# Mutations of a minibinder against a MYG1 family protein

The target is a MYG1 family protein from Bacillota.

Target sequence: MSMQVPKNGFTHGGKFHADDVFSTALLRILRPDFTVTRGFSVPENFDGIVYDIGNGPFDHHAADRAERPNGIPYAAFGLLWKEFGAQLVGENQARLLDENFVQPLDLNDNTGESCLLADAIGGFNPLWDQPQDPDACFARAVDFAQVILENNIEA

Starting binder sequence: MKKEKRKKLLKRLRKKVKKIKENPNNYQLPEDFIDEVKKELHQKELFSDKEFLKEILELAEDMKKYVGHFDYIQQRADDLIKRIKKQIKEQ

Modelled complex:
Amino acid sequence: MSMQVPKNGFTHGGKFHADDVFSTALLRILRPDFTVTRGFSVPENFDGIVYDIGNGPFDHHAADRAERPNGIPYAAFGLLWKEFGAQLVGENQARLLDENFVQPLDLNDNTGESCLLADAIGGFNPLWDQPQDPDACFARAVDFAQVILENNIEA
Amino acid sequence: MKKEKRKKLLKRLRKKVKKIKENPNNYQLPEDFIDEVKKELHQKELFSDKEFLKEILELAEDMKKYVGHFDYIQQRADDLIKRIKKQIKEQ
Repeated sequence: MSMQVPKNGFTHGGKFHADDVFSTALLRILRPDFTVTRGFSVPENFDGIVYDIGNGPFDHHAADRAERPNGIPYAAFGLLWKEFGAQLVGENQARLLDENFVQPLDLNDNTGESCLLADAIGGFNPLWDQPQDPDACFARAVDFAQVILENNIEA
Repeated sequence: MKKEKRKKLLKRLRKKVKKIKENPNNYQLPEDFIDEVKKELHQKELFSDKEFLKEILELAEDMKKYVGHFDYIQQRADDLIKRIKKQIKEQ
């Protein structure tokens, strides 16, 4: 039986990257009423899915991080795609999208390897010296990423 | 030349650390520092010099002193420092 996406999620606050943005987009596609909270520390006994923070199954920041057989490390997006991607597109297409779409984003997040899509997502962050709501900026980035992810799923 | 590019990068990073010190509640400045250094480490072009890496390490450790109230960012800073130390050993 496939794991279901709970309504509530928690991911890191602060500067966002393609990893946490596309992770959020994926979860929202799987569960349209998905709600995310962002913070610098995971609340004790959080009731929901925690990703890209907290050293759990969908985090890649501590310990030896998992890698694909070809050596490309997982980031949070890749870990979530590994768990949930086949529910959306079936096993064969999930594997192809991992190779062609997800791996470049995971590699960029883990290593800094150039990725224009990741740069575009990063461009949604607030400027350091201007008054902007970072959660509103994050929401706009997620909206953008969801369109892209949906189109790659439908292709 | 690599030597001039290293000087320019070091000057820029020192300026970033100064801004971090001057803006202790700003999360974006230390994250921008971390992201820039991570990218430069991965490219390996400028970071093939052990003495340059030691200067970068000193800056990263200095920057870390000002992010202790952001647990997640402190974790990112620790990871960056670990990566710099690993590359120094590989020289």

All structures and outcomes below are computed predictions, with no experimental check.

## Design 1: Glu31 to Arg and Asp35 to Arg

Swapping in both arginines is predicted to leave the binder much weaker than the starting design. Originally, binder Glu31 hydrogen-bonds to the backbone of target Lys15, while binder Asp35 forms a salt bridge with that lysine and hydrogen-bonds to target His17. The variant cannot be placed reliably, plausibly because positive charges now face the lysine. The starting sequence remains the working design.

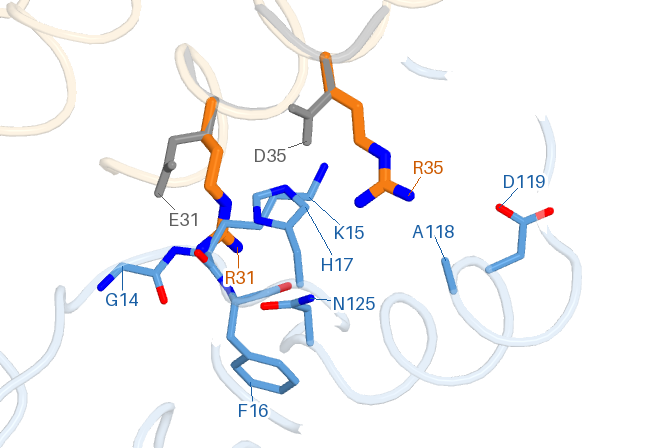
Glu31 to Arg and Asp35 to Arg, overlaid on the earlier pose near target Lys15 and His17, with old side chains gray, new ones orange and target residues blue. The close-ups each come from a single predicted structure, whose polar contacts are dashed; the text counts only contacts that most of the models share.

## Design 2: Gln28 to Phe

Once Phe28 is adopted, the binder is predicted to bind more tightly. In the binder's second helix, Gln28 hydrogen-bonds to the backbone of target Pro126 and rests against target Trp128. Phenylalanine gives up that bond but packs against target Lys15, Asn125 and Trp128, and the broader packing probably outweighs the loss. This becomes the working design.

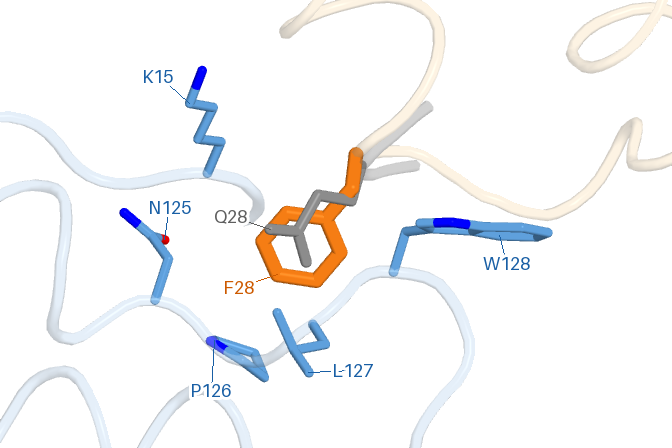
Gln28 to Phe, with target Lys15, Asn125, Pro126 and Trp128.

## Design 3: Phe28 to Tyr, Asp32 to Ser and Lys38 to His

These mutations together seem to hurt predicted binding severely. Binder Tyr28 keeps the ring's contacts, but Ser32 loses the salt bridge to target Lys15. Binder His38 retains the hydrogen bond to the backbone of target Asp109 and adds one to that of Asn110. The lost charge pairing may contribute, although no mutation is isolated. None is kept.

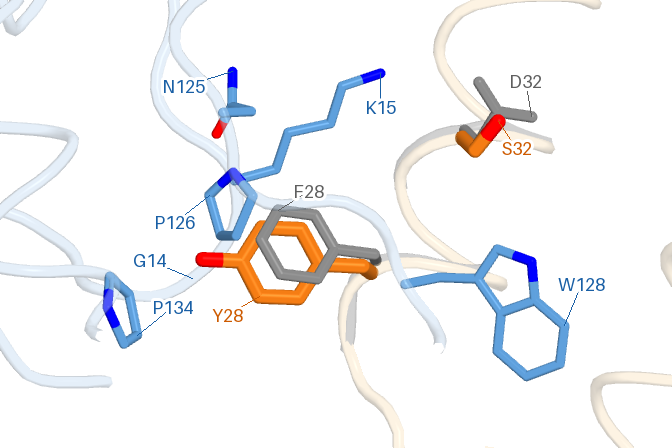
Phe28 to Tyr and Asp32 to Ser, with target Lys15, Asn125 and Trp128.

## Design 4: Phe70 to Asp

With Asp70, the predicted association seems to hold. This binder loop residue lies against target Phe40 before and after the change, suggesting that the contact does not need an aromatic ring. The working design is unchanged.

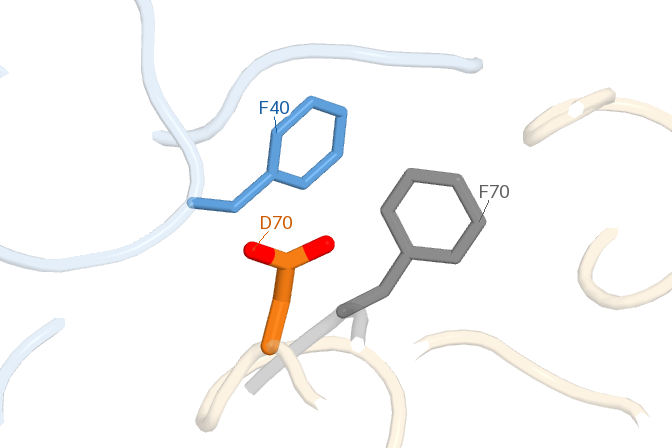
Phe70 to Asp, beside target Phe40.

## Design 5: Asp71 to Asn

Swapping in Asn71 is expected to leave an about equally good binder. Both side chains, in the binder's fourth helix, hydrogen-bond to target Ser41, so the negative charge appears dispensable. Asp71 is retained.

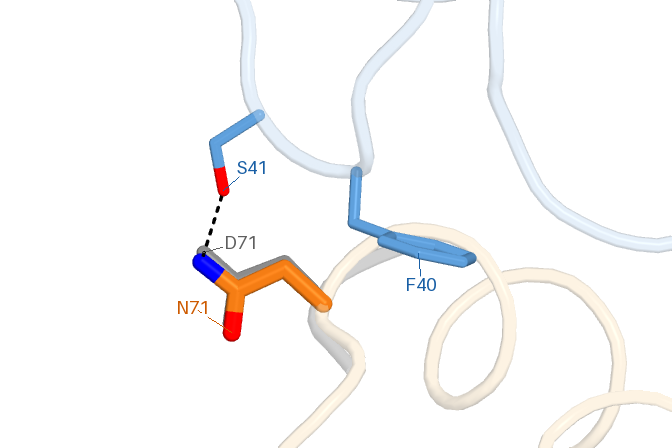
Asp71 to Asn, with target Phe40 and Ser41.

## Design 6: Asp32 to Asn, His42 to Ala and Phe70 to Asp

Once these mutations are adopted, modelled binding is tighter. Binder Asn32 replaces the salt bridge to target Lys15 with a hydrogen bond. Binder Ala42 sits against target Gly112, giving up the histidine's contacts with Thr111 and Glu113, and Asp70 still touches target Phe40. Elsewhere, binder Phe28 extends its packing to target Gly14 and Pro134.

Since Asp70 alone makes little difference, the gain may come from the other mutations, whose effects cannot be separated. All three enter the working design.

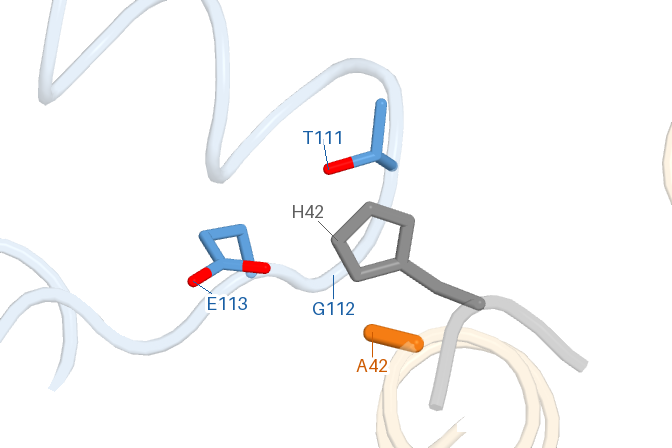
His42 to Ala, with target Thr111, Gly112 and Glu113.

## Design 7: Arg76 to Tyr

This mutation seems to hurt predicted binding badly. Arg76, in the binder's fourth helix, only grazes target His17, whereas tyrosine packs against it. Binder Asn26 and Tyr27 lose packing on target Trp128 and Gly14, respectively, but other polar contacts appear, so the contacts do not readily explain so large a drop. Arg76 stays.

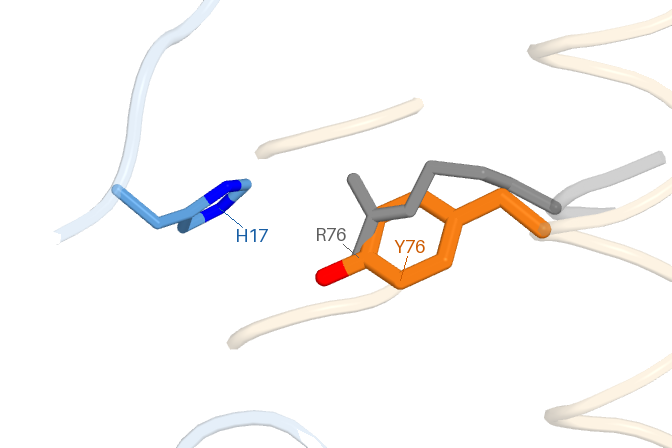
Arg76 to Tyr, beside target His17.

## Design 8: Tyr27 to Met, Asn32 to Phe and Gln75 to Ile

With this combination, the predicted association deteriorates sharply. Binder Met27 keeps target Phe40 but loses Gly14. Binder Phe32 trades its hydrogen bond to target Lys15 for packing on Lys15 and Trp128, while binder Asn23 and Asn26 lose contact with that tryptophan. Binder Ile75 cannot hydrogen-bond to target Asn55 and hardly reaches His61. Losing these polar bonds may be costly, and the set is discarded.

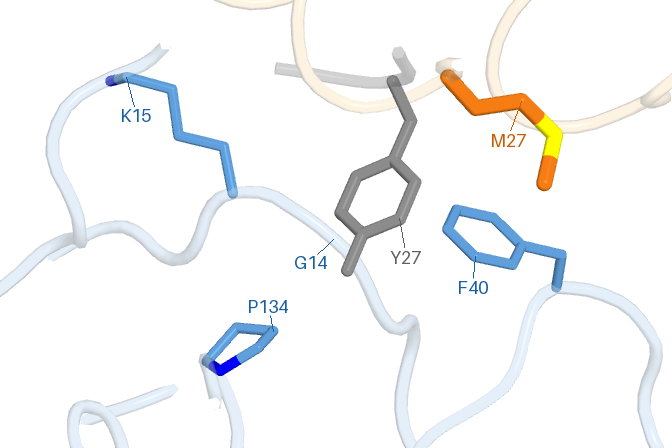
Tyr27 to Met, with target Gly14 and Phe40.

## Design 9: Glu31 to Asp, Asp70 to Trp and Tyr72 to Asp

Swapping in these residues is predicted to weaken the binder. The shorter binder Asp31 still touches target Lys15 but loses the hydrogen bond to its backbone, and Trp70 keeps the contact with target Phe40. Binder Asp72 remains against target His12 and Ile53, without the tyrosine's hydrogen bond to His12 or packing on Phe40. Reduced reach at positions 31 and 72 is a plausible cause. The working design stands.

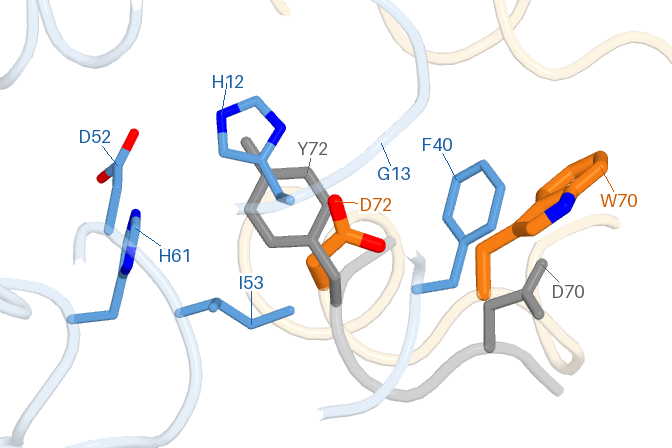
Tyr72 to Asp and Asp70 to Trp, with target His12, Phe40 and Ile53.

## Design 10: Phe28 to Asp

Once Asp28 is in place, the binder is expected to bind far more loosely. Phenylalanine spans target Gly14, Lys15, Asn125, Pro126, Trp128 and Pro134. Aspartate contacts only Lys15, taking up a hydrogen bond to its backbone as binder Glu31 loses its own. A small charged group apparently cannot replace the ring's broad nonpolar surface, and Phe28 is kept.

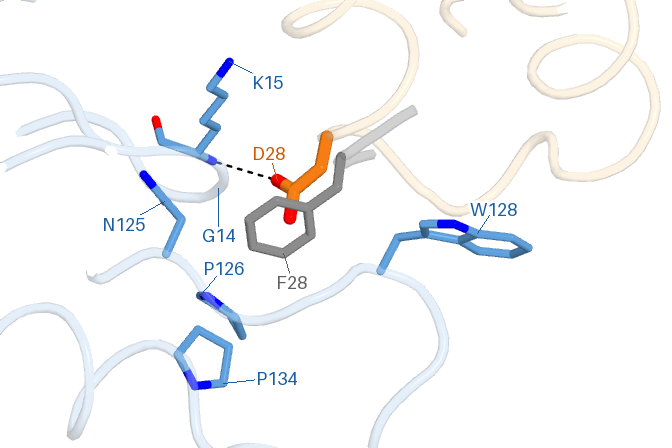
Phe28 to Asp, with target Gly14, Lys15, Pro126, Trp128 and Pro134.

## Design 11: Asn32 to Tyr

Tyrosine here seems to hurt predicted binding. It exchanges the hydrogen bond to target Lys15 for packing on Lys15 and Trp128 and a bond to the Pro126 backbone. Binder Asn23 and Asn26 stop packing on target Trp128, much as with Phe32, suggesting that a ring here unsettles the neighboring binder loop. Asn32 stays.

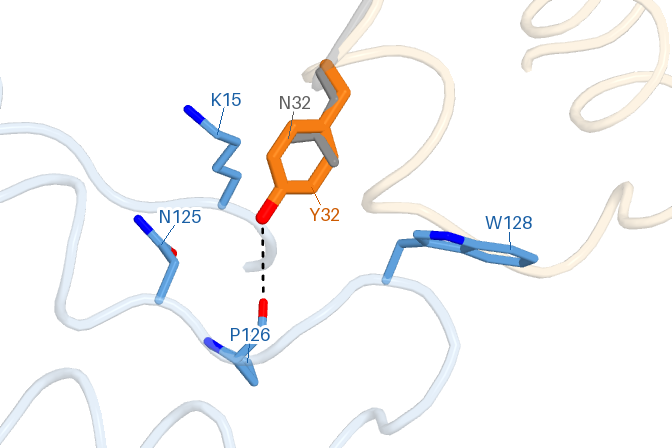
Asn32 to Tyr, with target Lys15, Pro126 and Trp128.

## Design 12: Asp71 to Gln

With Gln71, the modelled association is about the same. In the current working design, binder Asp71 only skims target Phe40 and Ser41, and glutamine does likewise, consistent with a peripheral position. The mutation is not carried forward.

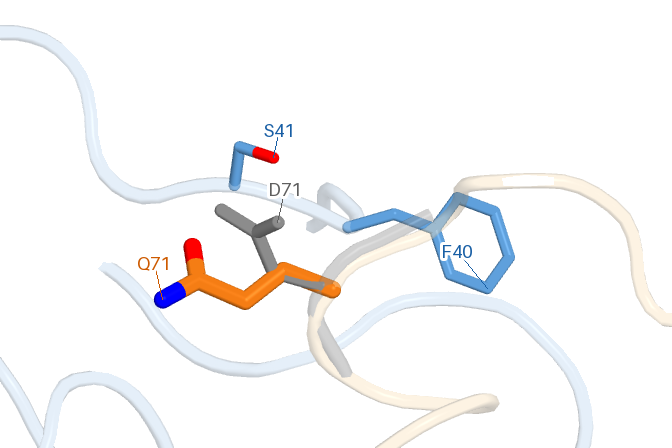
Asp71 to Gln, with target Phe40 and Ser41.

## Design 13: Tyr27 to Leu and Phe28 to Glu

Swapping in this pair is predicted to leave a much weaker binder. Binder Leu27 keeps target Phe40 but loses Gly14, and Glu28 merely brushes target Pro126, Leu127 and Trp128. Binder Lys19 and Asn23 also lose contact with the tryptophan. Given the Asp28 result, removing the phenylalanine probably matters, though Leu27 may contribute. Neither is adopted.

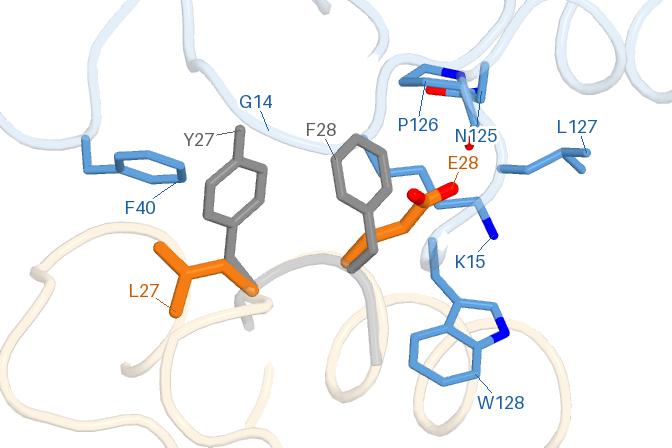
Phe28 to Glu and Tyr27 to Leu, with target Gly14, Phe40, Pro126 and Trp128.

## Design 14: Lys38 to Glu

Once Glu38 is introduced, computed binding is far looser. Lys38, in the binder's second helix, donates a hydrogen bond to the backbone of target Asp109. Glutamate cannot, and makes only marginal contact with target Thr111 and Gly112. Its charge may also be unfavorable near the acidic Asp109. Lys38 is retained.

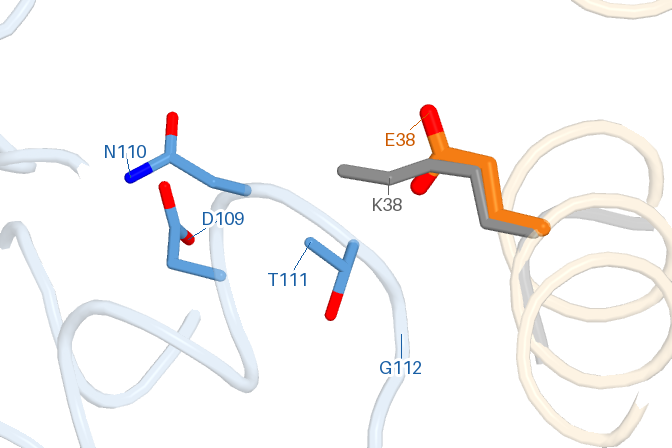
Lys38 to Glu, with target Asp109, Thr111 and Gly112.

## Design 15: Tyr27 to Trp, Glu31 to Gln and Lys38 to Ala

This set seems to hurt predicted binding greatly. Binder Trp27 contacts target Phe40 but not Gly14, Gln31 loses the hydrogen bond to the backbone of target Lys15, and Ala38 loses the one to the backbone of target Asp109. The drop fits a role for these bonds, without showing which mutation matters most. The working design is unchanged.

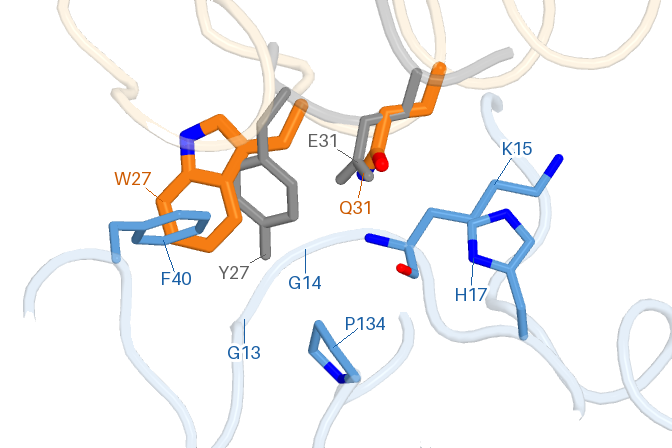
Glu31 to Gln and Tyr27 to Trp, with target Gly14, Lys15 and Phe40.

## Design 16: Lys19 to Leu and Asn23 to His

With this pair, the predicted association improves. Position 19, in the binder's first helix, and position 23, in the following loop, pack on target Trp128 both before and after. A nonpolar leucine and a histidine ring may suit the indole better, although neither is tested alone. Both join the working design.

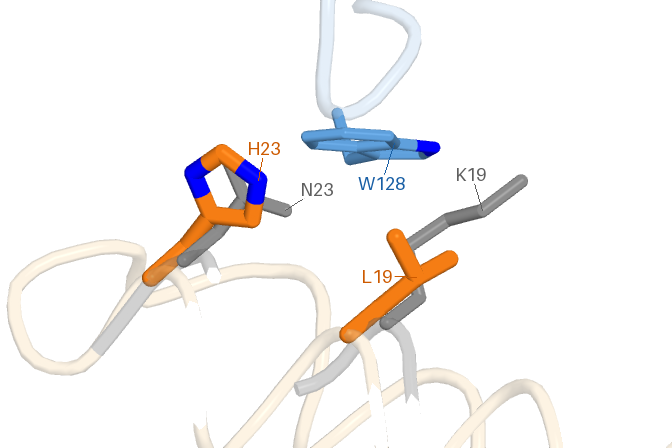
Lys19 to Leu and Asn23 to His, beside target Trp128.

## Design 17: Phe28 to Asn and Asp79 to Glu

Swapping in these residues is expected to give a weaker binder. Binder Asn28 makes only faint contact with target Gly14, Lys15, Pro126 and Trp128, while Glu79 preserves the salt bridge to target Arg65. The lost ring packing is the likelier cause, and neither mutation is kept.

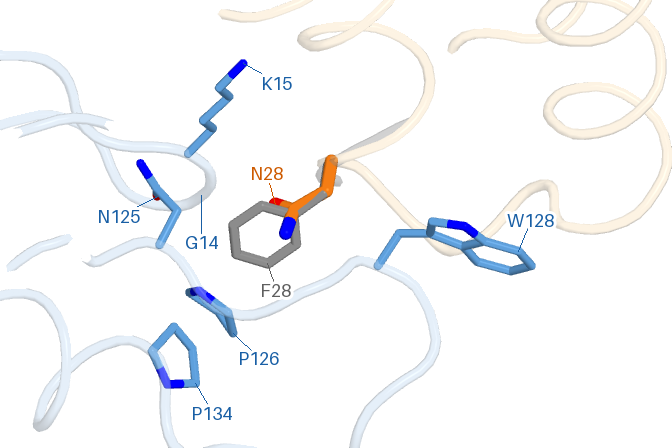
Phe28 to Asn, with target Gly14, Lys15, Pro126 and Trp128.

## Design 18: Glu31 to Gln, Ala42 to Ser and Arg83 to Leu

Once these mutations are made, the binder is predicted to bind more loosely. Here binder Gln31 keeps the hydrogen bond to the backbone of target Lys15, and Ser42 adds one to that of target Gly112. Binder Leu83 makes no stable contact, whereas arginine bonds to the backbone of target Asn110 and Thr111. That loss, or the missing charge at position 31, may be responsible. The set is discarded.

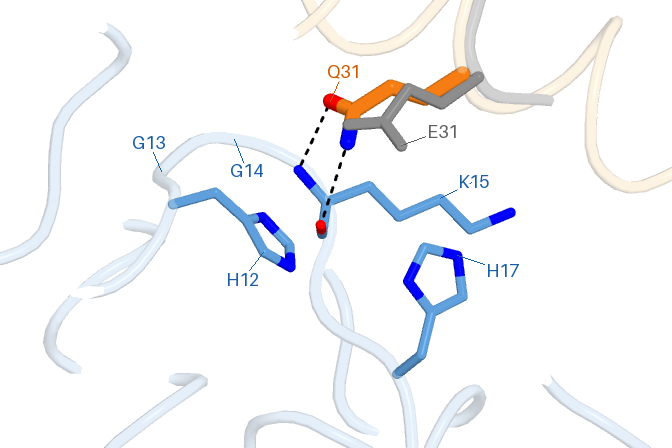
Glu31 to Gln, with target Gly14, Lys15 and His17.

## Final design

Design 16 is the best overall, with a confidently modelled interface and much better predicted binding than the start. It carries Lys19 to Leu, Asn23 to His, Gln28 to Phe, Asp32 to Asn, His42 to Ala and Phe70 to Asp.

Final binder sequence: MKKEKRKKLLKRLRKKVKLIKEHPNNYFLPENFIDEVKKELAQKELFSDKEFLKEILELAEDMKKYVGHDDYIQQRADDLIKRIKKQIKEQ

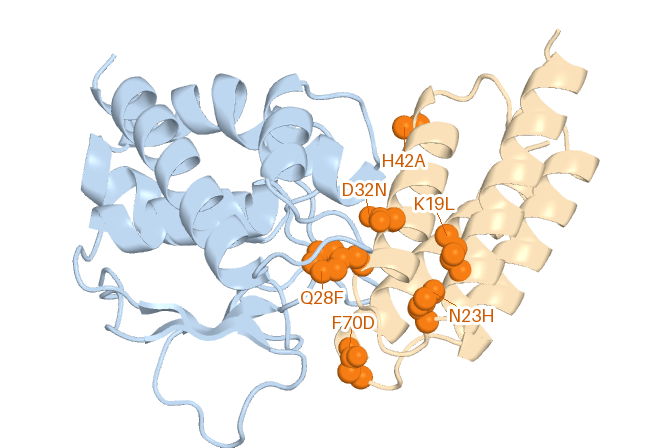
The final complex, with the target pale blue, the binder pale orange and side chains that differ from the start as orange spheres.

## What the predictions favor

The predictions favor phenylalanine at binder position 28, bridging the target's Lys15 and Trp128 loops, with Leu19, His23, Asn26 and Leu29 also packing on the tryptophan. Around target Lys15 they favor acidic residues at binder positions 31 and 35 and a compact hydrogen-bonding residue such as asparagine at 32. Binder Lys38 and Arg83 supply long, basic hydrogen-bond donors to the target backbone from Asp109 to Thr111, and a small Ala42 fits against target Gly112.

The best model also keeps binder Tyr27 against target Phe40, Tyr72 against His12, Gln75 bonded to Asn55 and Asp79 paired with Arg65, although these positions are varied only in combinations. Binder positions 70 and 71 appear tolerant.

The predictions argue against acidic or small polar residues at binder position 28, aromatic rings at 32, arginines at both 31 and 35, glutamate at 38 and tyrosine at 76. Extra contacts alone do not ensure better predicted binding, particularly when they come at the expense of packing around target Trp128.